# Nanobody variants against an Alteromonadales methylated-DNA–protein-cysteine methyltransferase

The site on this target posed a mixed chemical problem. Most of it was greasy, with leucine, isoleucine and phenylalanine side chains, but a lysine and an aspartate lay beside them, and exposed backbone offered hydrogen bonds. A binder had to cover the greasy parts without neglecting the polar ones.

The target was methylated-DNA–protein-cysteine methyltransferase from Alteromonadales, possibly a single domain of it. The binder was a nanobody, numbered sequentially along the chain shown. Structures and binding changes alike were computed by a structure prediction model; nothing was measured.

Target: MNKNEKIQYIARLIPSGKVATYGQVADLAGFPNGARMVGRALAAAPEGSQIPWHRIINSQGKISLPKDSNAYREQMERLRSEGVIITNGKIKMSEYCWHPDSATLILSIPF

Starting nanobody: DVQLVESGGGLVQPGGSLRLSCAASESIESFLTLAWYRQGPGEQRELVAVILNSGMAGYADSVKGRFTISRDNAKNMVYLLMSNLRPEDTAVYYCNRRGGRPWGQGTQVTVSS

The two are predicted to dock like this:
Amino acid sequence: MNKNEKIQYIARLIPSGKVATYGQVADLAGFPNGARMVGRALAAAPEGSQIPWHRIINSQGKISLPKDSNAYREQMERLRSEGVIITNGKIKMSEYCWHPDSATLILSIPF
Amino acid sequence: DVQLVESGGGLVQPGGSLRLSCAASESIESFLTLAWYRQGPGEQRELVAVILNSGMAGYADSVKGRFTISRDNAKNMVYLLMSNLRPEDTAVYYCNRRGGRPWGQGTQVTVSS
């Protein structure tokens, strides 16, 4: 697996109705300080791969995309369809942040 | 190929502790994953602990809460701190990258009263 594929693998593990930060995904993929790599890996995803890019948000609990973009609207719609409440562009991370058992999860990652 | 040499094994009583070391012949800074495996008598080699370059770690259920994996990239070392050892922890312990070859000779840990 290349760097993008490793990050995309971790992204697929985020459950419906939960979110993860860019840094959390990078850390689980094994890349220190790799939050920017996550954005690039999601953009490089193969067409039709169905990677849940919408479940990844910034550390402030907000969507990073420009608010006037179609992609911002799409991410909002997908999160809301999964039951995520978004108020003034912000997600309550205490309720919606993905908290896997990382000790078990990391052992199961195939890379 | 990177050479990995395990050390620090020995005979210890149940409830005791040991720290295993793994010295690499080359820089480990670029290795995304490093791991400890073990092979008990008549058993297959099993994955015990994994440490990512990000510092995150994973553990087999049988050792969770008792073992701690760490890495020191500056010294090219990987460690396994084993606490509250049990007779079933008796095995030859190996360090490697995940999916890596070749295997070192390992270091014997024996837990016996």

In the starting model, the first binding loop (CDR1) placed Leu32 against the target's Lys6, Gly30, Phe31 and Phe111. In CDR2, Leu52 and Met56 covered Leu28 and Ile106, while the Ser54 side chain hydrogen-bonded to the backbone of Asp27. In CDR3, the Arg98 side chain hydrogen-bonded to the backbone of Ile106, Leu107 and Ile109. This design was the first current lead.

## Alanine in place of Leu32

When alanine replaced Leu32 in CDR1, contact with the target was predicted to weaken. Leu32 had lain against the target's Lys6, Gly30, Phe31 and Phe111; Ala32 only grazed Lys6 and Ala29. The short side chain probably left greasy surface uncovered. The current lead stayed as it was.

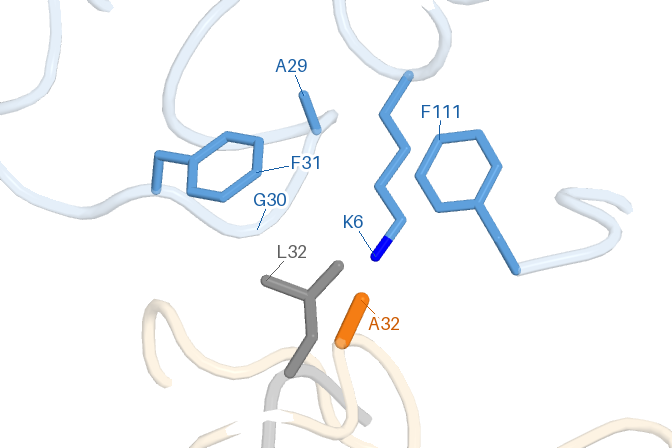
Alanine in place of Leu32, near the target's Lys6, Gly30, Phe31 and Phe111, with the old side chain gray, the new one orange and target residues blue. These views use one predicted model apiece and draw its polar contacts as dashes; the text goes by what most predictions agree on, which may be fewer bonds.

## Isoleucine in place of Met56, threonine in place of Ala57, asparagine in place of Gly99

With these three mutations, two in CDR2 and one in CDR3, the binder was expected to end up binding better. Ile56 kept Met56's contacts with the target's Asp27 and Leu28 but lost Ile106. Residue 57 made only glancing contacts before and after, and residue 99 made none that lasted. Leu47 and Val50 both gained Ala103, yet the contacts did not clearly explain the gain, nor which mutation mattered. This variant became the current lead.

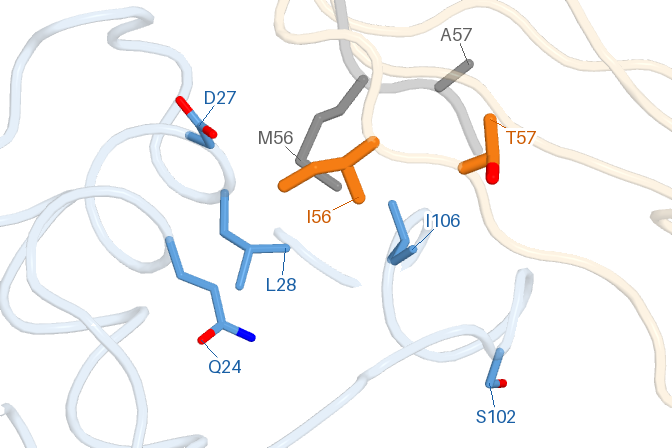
Isoleucine in place of Met56 and threonine in place of Ala57, near the target's Asp27, Leu28, Ser102 and Ile106.

## Valine in place of Thr33, serine in place of Asn53, threonine in place of Ser54

Against the current lead, this trio was predicted to leave a much poorer binder. In CDR2, Asn53 had rested on the target's Pro32, and Ser53 made no steady contact, perhaps because it was too short. Thr54 kept the side-chain hydrogen bond to Asp27's backbone and even added contacts with Gly30 and Pro32. In CDR1, residue 33 went from brushing Leu107 and Phe111 to brushing Leu107 alone. The variant was set aside.

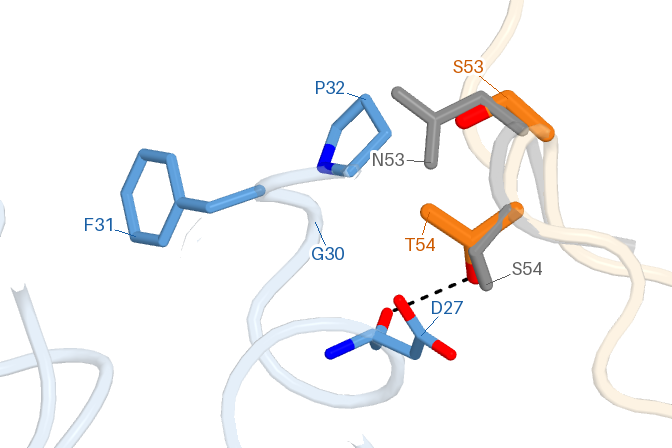
Serine in place of Asn53 and threonine in place of Ser54, near the target's Asp27, Gly30 and Pro32.

## Serine in place of Leu32, alanine in place of Thr33, lysine in place of Arg98

For the variant with these three mutations, target binding was predicted to be enhanced. Leu32 had packed on the target's Gly30 and Phe111; Ser32 hydrogen-bonded to Lys6 and packed on Gly30 and Phe31. Ala33 still grazed Phe111. Arg98 had hydrogen-bonded to the backbone of Leu107 and Ile109, whereas Lys98 did so with Ile106, Ile109 and Phe111. The whole pose shifted, and Ile56 now also met Ser102 and Ile106. A small polar residue may have suited the spot beside Lys6, but the mutations were not separated. This variant became the current lead.

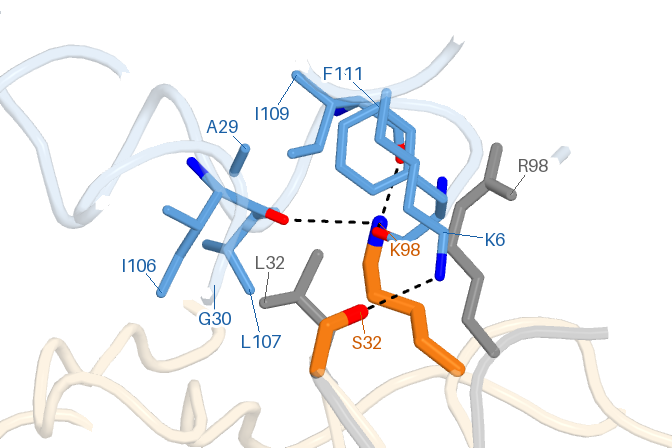
Serine in place of Leu32 and lysine in place of Arg98, near the target's Lys6, Gly30, Ile109 and Phe111, with the old binder laid onto the new pose.

## Leucine in place of Ser32, methionine in place of Ile56, alanine in place of Thr57

What these three mutations produced, where the target was concerned, was weaker predicted binding. Leu32 packed on the target's Lys6, Gly30, Phe31 and Phe111, but its side chain could not replace Ser32's hydrogen bond to Lys6, which may have contributed. Met56 lost Ser102, Lys98 no longer packed on Phe111, and residue 57 still made only passing contact. The current lead was kept.

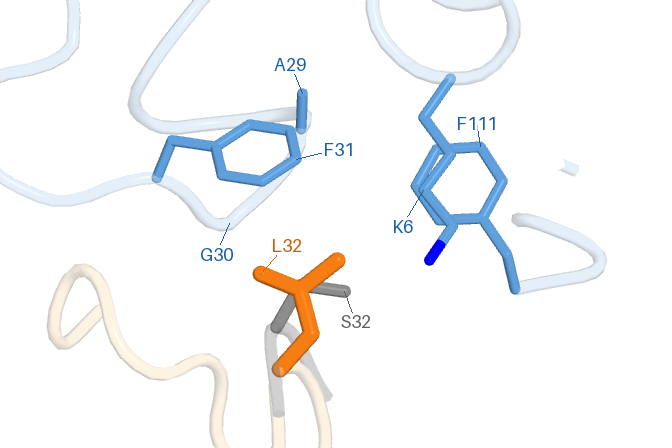
Leucine in place of Ser32, near the target's Lys6, Gly30, Phe31 and Phe111.

## Phenylalanine in place of Ser32

When phenylalanine alone replaced Ser32, contact with the target was predicted to weaken greatly. Phe32 gained broad packing on the target's Leu28, Ala29, Gly30, Ile109 and Phe111, but the pose shifted. Ser54 lost its hydrogen bond to Asp27's backbone, Leu52 lost Gly30, and Ile56 lost Ser102. The bulky ring probably bought its own contacts at its neighbors' expense. The current lead was kept.

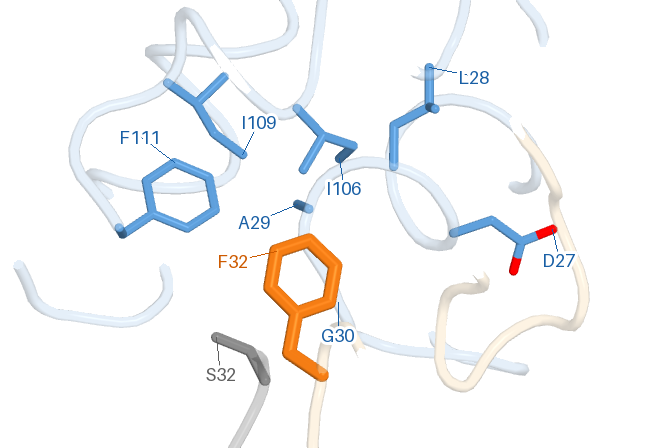
Phenylalanine in place of Ser32, near the target's Leu28, Ala29, Gly30, Ile109 and Phe111.

## Alanine in place of Ser32, leucine in place of Ile56, alanine in place of Thr57

With this combination, the binder was expected to end up binding far worse. Ser32's hydrogen bond to the target's Lys6 gave way to glancing contacts from Ala32. Leu56 kept Asp27, Leu28 and Ile106 but lost Ser102, and Ala57 remained marginal. Asn99 also lost its side-chain hydrogen bond to Pro110's backbone. Alanine's inability to hydrogen-bond through its side chain may have been part of the cause. The variant was not adopted.

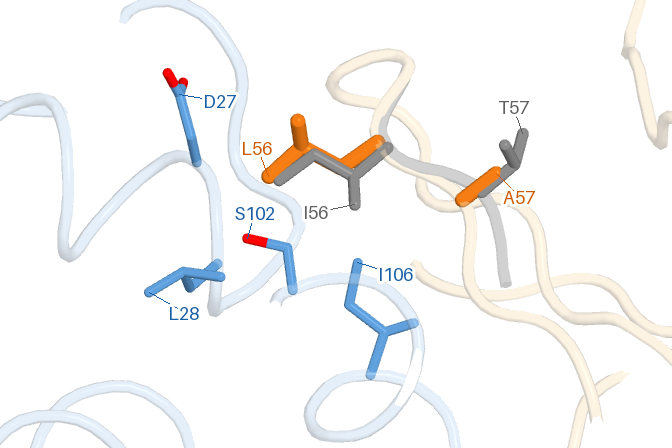
Leucine in place of Ile56 and alanine in place of Thr57, near the target's Asp27, Leu28, Ser102 and Ile106.

## Aspartate in place of Ser32, isoleucine in place of Ser54, serine in place of Gly58

Against the current lead, these mutations were predicted to leave a much poorer binder. No trustworthy pose emerged, so the new contacts could not be read. Before the change, Ser54's side chain had hydrogen-bonded to the backbone of the target's Asp27, something isoleucine cannot do; that may have hurt. Gly58, also in CDR2, had only skimmed Ala103, Ile106 and Leu107. The current lead was kept.

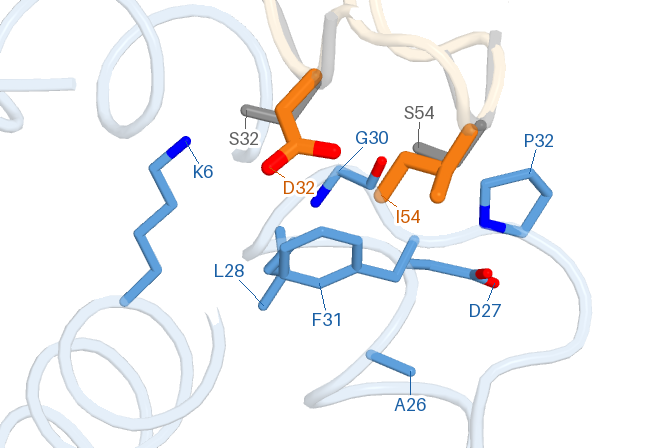
Aspartate in place of Ser32 and isoleucine in place of Ser54, near the target's Lys6, Asp27 and Gly30, with the variant laid onto the earlier design's pose.

## Tryptophan in place of Ser32, valine in place of Tyr59, phenylalanine in place of Lys98

For the variant with these three mutations, target binding was predicted to be greatly diminished. The modelled pose was again too uncertain to interpret. Lys98 had hydrogen-bonded to the backbone of the target's Ile106, Ile109 and Phe111, while Tyr59 in CDR2 had only touched Leu107 lightly. Phenylalanine has no side-chain hydrogen bond to offer, a likely handicap at position 98. The variant was set aside.

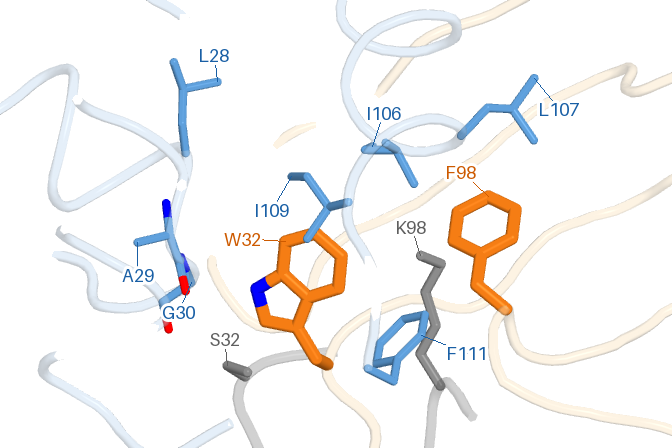
Tryptophan in place of Ser32 and phenylalanine in place of Lys98, near the target's Gly30, Ile106, Ile109 and Phe111.

## Tyrosine in place of Ser32, valine in place of Thr57, serine in place of Gly58

What this trio produced, where the target was concerned, was far weaker predicted binding. New contacts did form: Tyr32 hydrogen-bonded to Leu28's backbone and packed on Gly30 and Phe111, and Ser58 hydrogen-bonded to the backbone of Asp101 and Ala103. Yet Lys6 lost its partner, Leu52 lost Gly30, Ile56 lost Ser102, and Val57 touched nothing steadily. Tyrosine's bulk may have disturbed the fit. The current lead was kept.

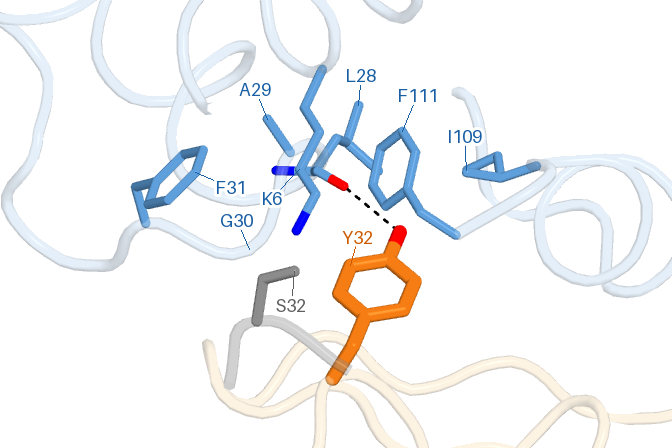
Tyrosine in place of Ser32, near the target's Lys6, Leu28, Gly30 and Phe111.

## Proline in place of Ser32, leucine in place of Ile56, arginine in place of Lys98

When these three mutations were applied, contact with the target was predicted to weaken greatly. Binder residue Pro32 only skimmed the surface, and Leu56 lost the target's Ser102 and Ile106. Arg98 still packed on Phe111 but kept just one of lysine's backbone hydrogen bonds, that to Ile109. Arginine kept the positive charge, so charge alone probably did not secure this contact. The variant was not adopted.

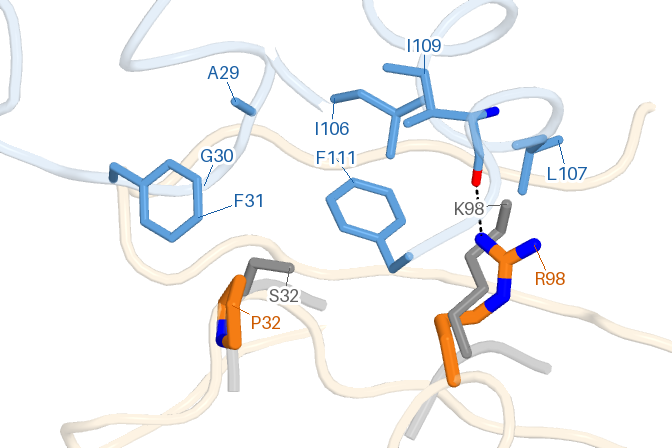
Proline in place of Ser32 and arginine in place of Lys98, near the target's Gly30, Ile106, Ile109 and Phe111.

## Isoleucine in place of Thr57

With this single mutation in CDR2, the binder was expected to end up binding better. Both Thr57 and Ile57 merely grazed the target's Ala103 and Ile106. The only notable gain was Ser54 packing on Gly30, so the contacts hardly explained the improvement. This variant became the current lead.

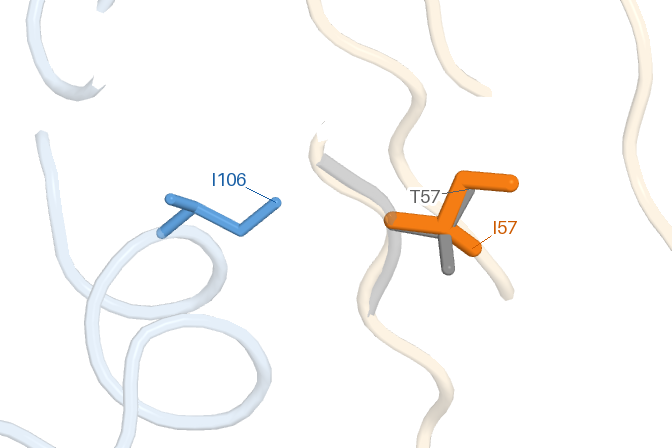
Isoleucine in place of Thr57, near the target's Ile106.

## Proline in place of Ser32

Against the current lead, this lone mutation was predicted to leave binding about unchanged. Binder residue Pro32 gave up the hydrogen bond to the target's Lys6 but still packed on Lys6, Gly30 and Phe31. Ala33 and Leu52 gained Phe111, while Lys98 lost its hydrogen bond to Ile106's backbone. Gains and losses may simply have balanced. Serine was retained.

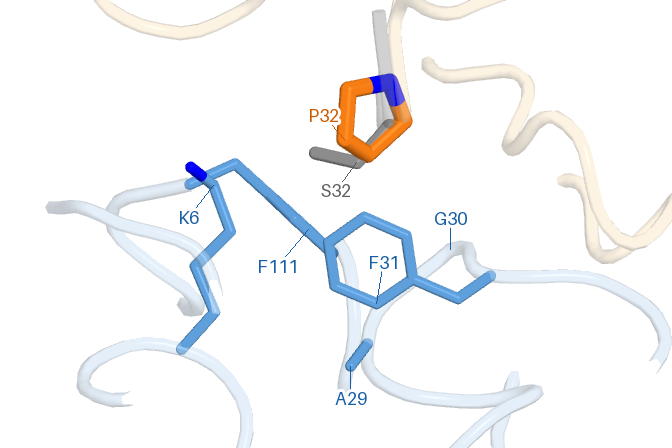
Proline in place of Ser32, near the target's Lys6, Gly30, Phe31 and Phe111.

## Arginine in place of Ser54, valine in place of Ile56, threonine in place of Ile57

For the variant with these three mutations, target binding was predicted to be greatly diminished. It had no dependable pose. Ser54 had sat on the target's Asp27 and Gly30, and Ile56 on Asp27, Leu28, Ser102 and Ile106. Arginine's charge is opposite to Asp27's, but its length was probably awkward where small serine had fitted. The current lead was kept.

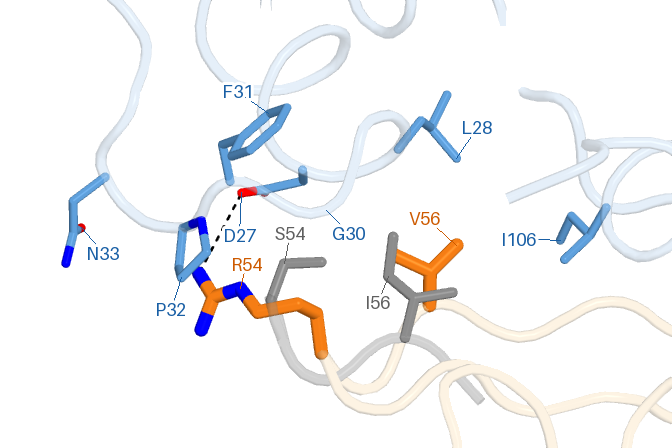
Arginine in place of Ser54 and valine in place of Ile56, near the target's Asp27, Leu28, Gly30 and Ile106.

## Threonine in place of Ser32, leucine in place of Val50, phenylalanine in place of Gly58

What these mutations produced, where the target was concerned, was far weaker predicted binding, again without a reliable pose. Val50 in CDR2 had packed on the target's Ile106, and Gly58 had lightly touched Ala103, Ile106 and Leu107. A large ring in place of glycine probably crowded that area, though the other two mutations could also have contributed. The variant was set aside.

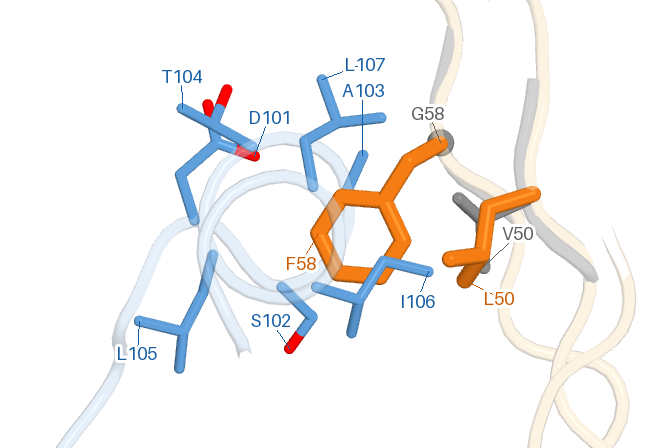
Leucine in place of Val50 and phenylalanine in place of Gly58, near the target's Ala103, Ile106 and Leu107, with the variant laid onto the earlier design's pose.

## Proline in place of Ser32, leucine in place of Ile56, proline in place of Ile57

When these three mutations were applied, contact with the target was predicted to weaken greatly. Binder residue Pro32 packed on the target's Gly30 and Phe111 but lost Lys6 and Phe31. Leu56 lost Ser102, Ser54 lost Gly30, and Pro57 stayed marginal. Since proline at position 32 alone had changed little, the drop probably came from the CDR2 mutations or from the combination. The current lead was kept.

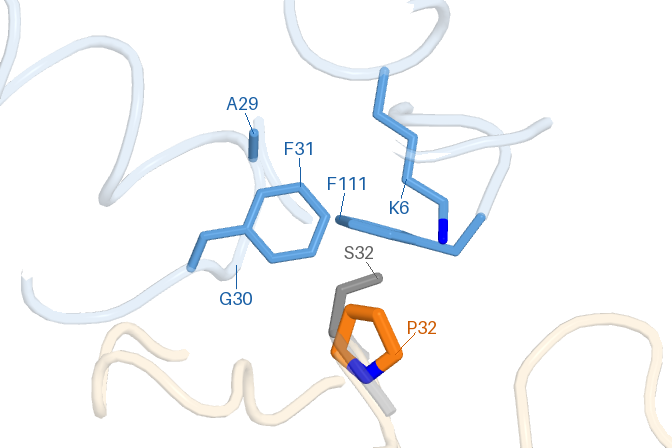
Proline in place of Ser32, near the target's Lys6, Gly30, Phe31 and Phe111.

## The final design

The best design overall was the variant that introduced Ile57. It also carried Ser32, Ala33, Ile56, Lys98 and Asn99, and was predicted to bind far better than the starting nanobody.

Final nanobody: DVQLVESGGGLVQPGGSLRLSCAASESIESFSALAWYRQGPGEQRELVAVILNSGIIGYADSVKGRFTISRDNAKNMVYLLMSNLRPEDTAVYYCNRKNGRPWGQGTQVTVSS

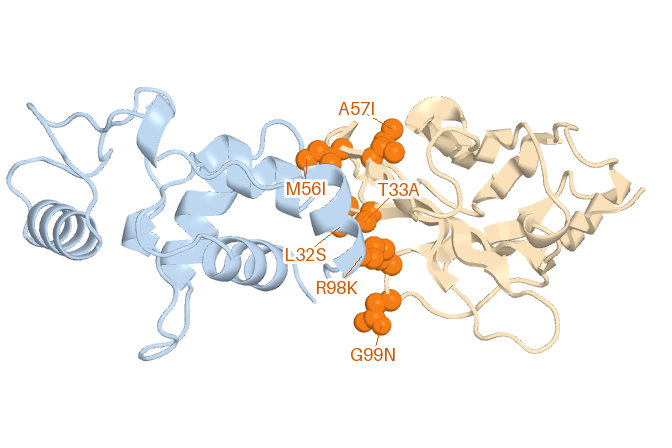
The whole final complex, with the target pale blue, the binder pale orange and the side chains that differ from the start shown as orange spheres.

## What this target wants from a binder

The predictions favored a small residue at position 32, beside the target's Lys6 and Gly30. Serine served well and proline alone was about equal, so the hydrogen bond to Lys6 seemed helpful rather than essential. Phenylalanine alone was clearly unfavorable; tyrosine and tryptophan also appeared in poor variants, but with other mutations. Small size was not enough, since variants with alanine there fared worse.

In CDR2, the predictions favored keeping Ser54, whose side chain reached Asp27's backbone; threonine, isoleucine and arginine all came in much poorer combinations. Isoleucine at position 56 suited the patch formed by Asp27, Leu28, Ser102 and Ile106, while variants bringing in methionine, leucine or valine there did worse, never in isolation. Isoleucine at position 57 had the clearest support, having been tested alone, though its contacts did not show why. Leu52 and Val50 supplied further greasy cover, and Asn53 rested on the target's Pro32. Gly58 was best left alone, with the same caution about combined mutations.

In CDR3, Lys98 paired well with the backbone around Ile106 to Ile109 and with Phe111. Arginine worked in the starting design but came in a poorer combination later, as did phenylalanine. Overall, the predictions favored modest greasy side chains over Leu28 and Ile106, small or hydrogen-bonding residues near Lys6 and Asp27, and no added bulk that might upset neighboring contacts.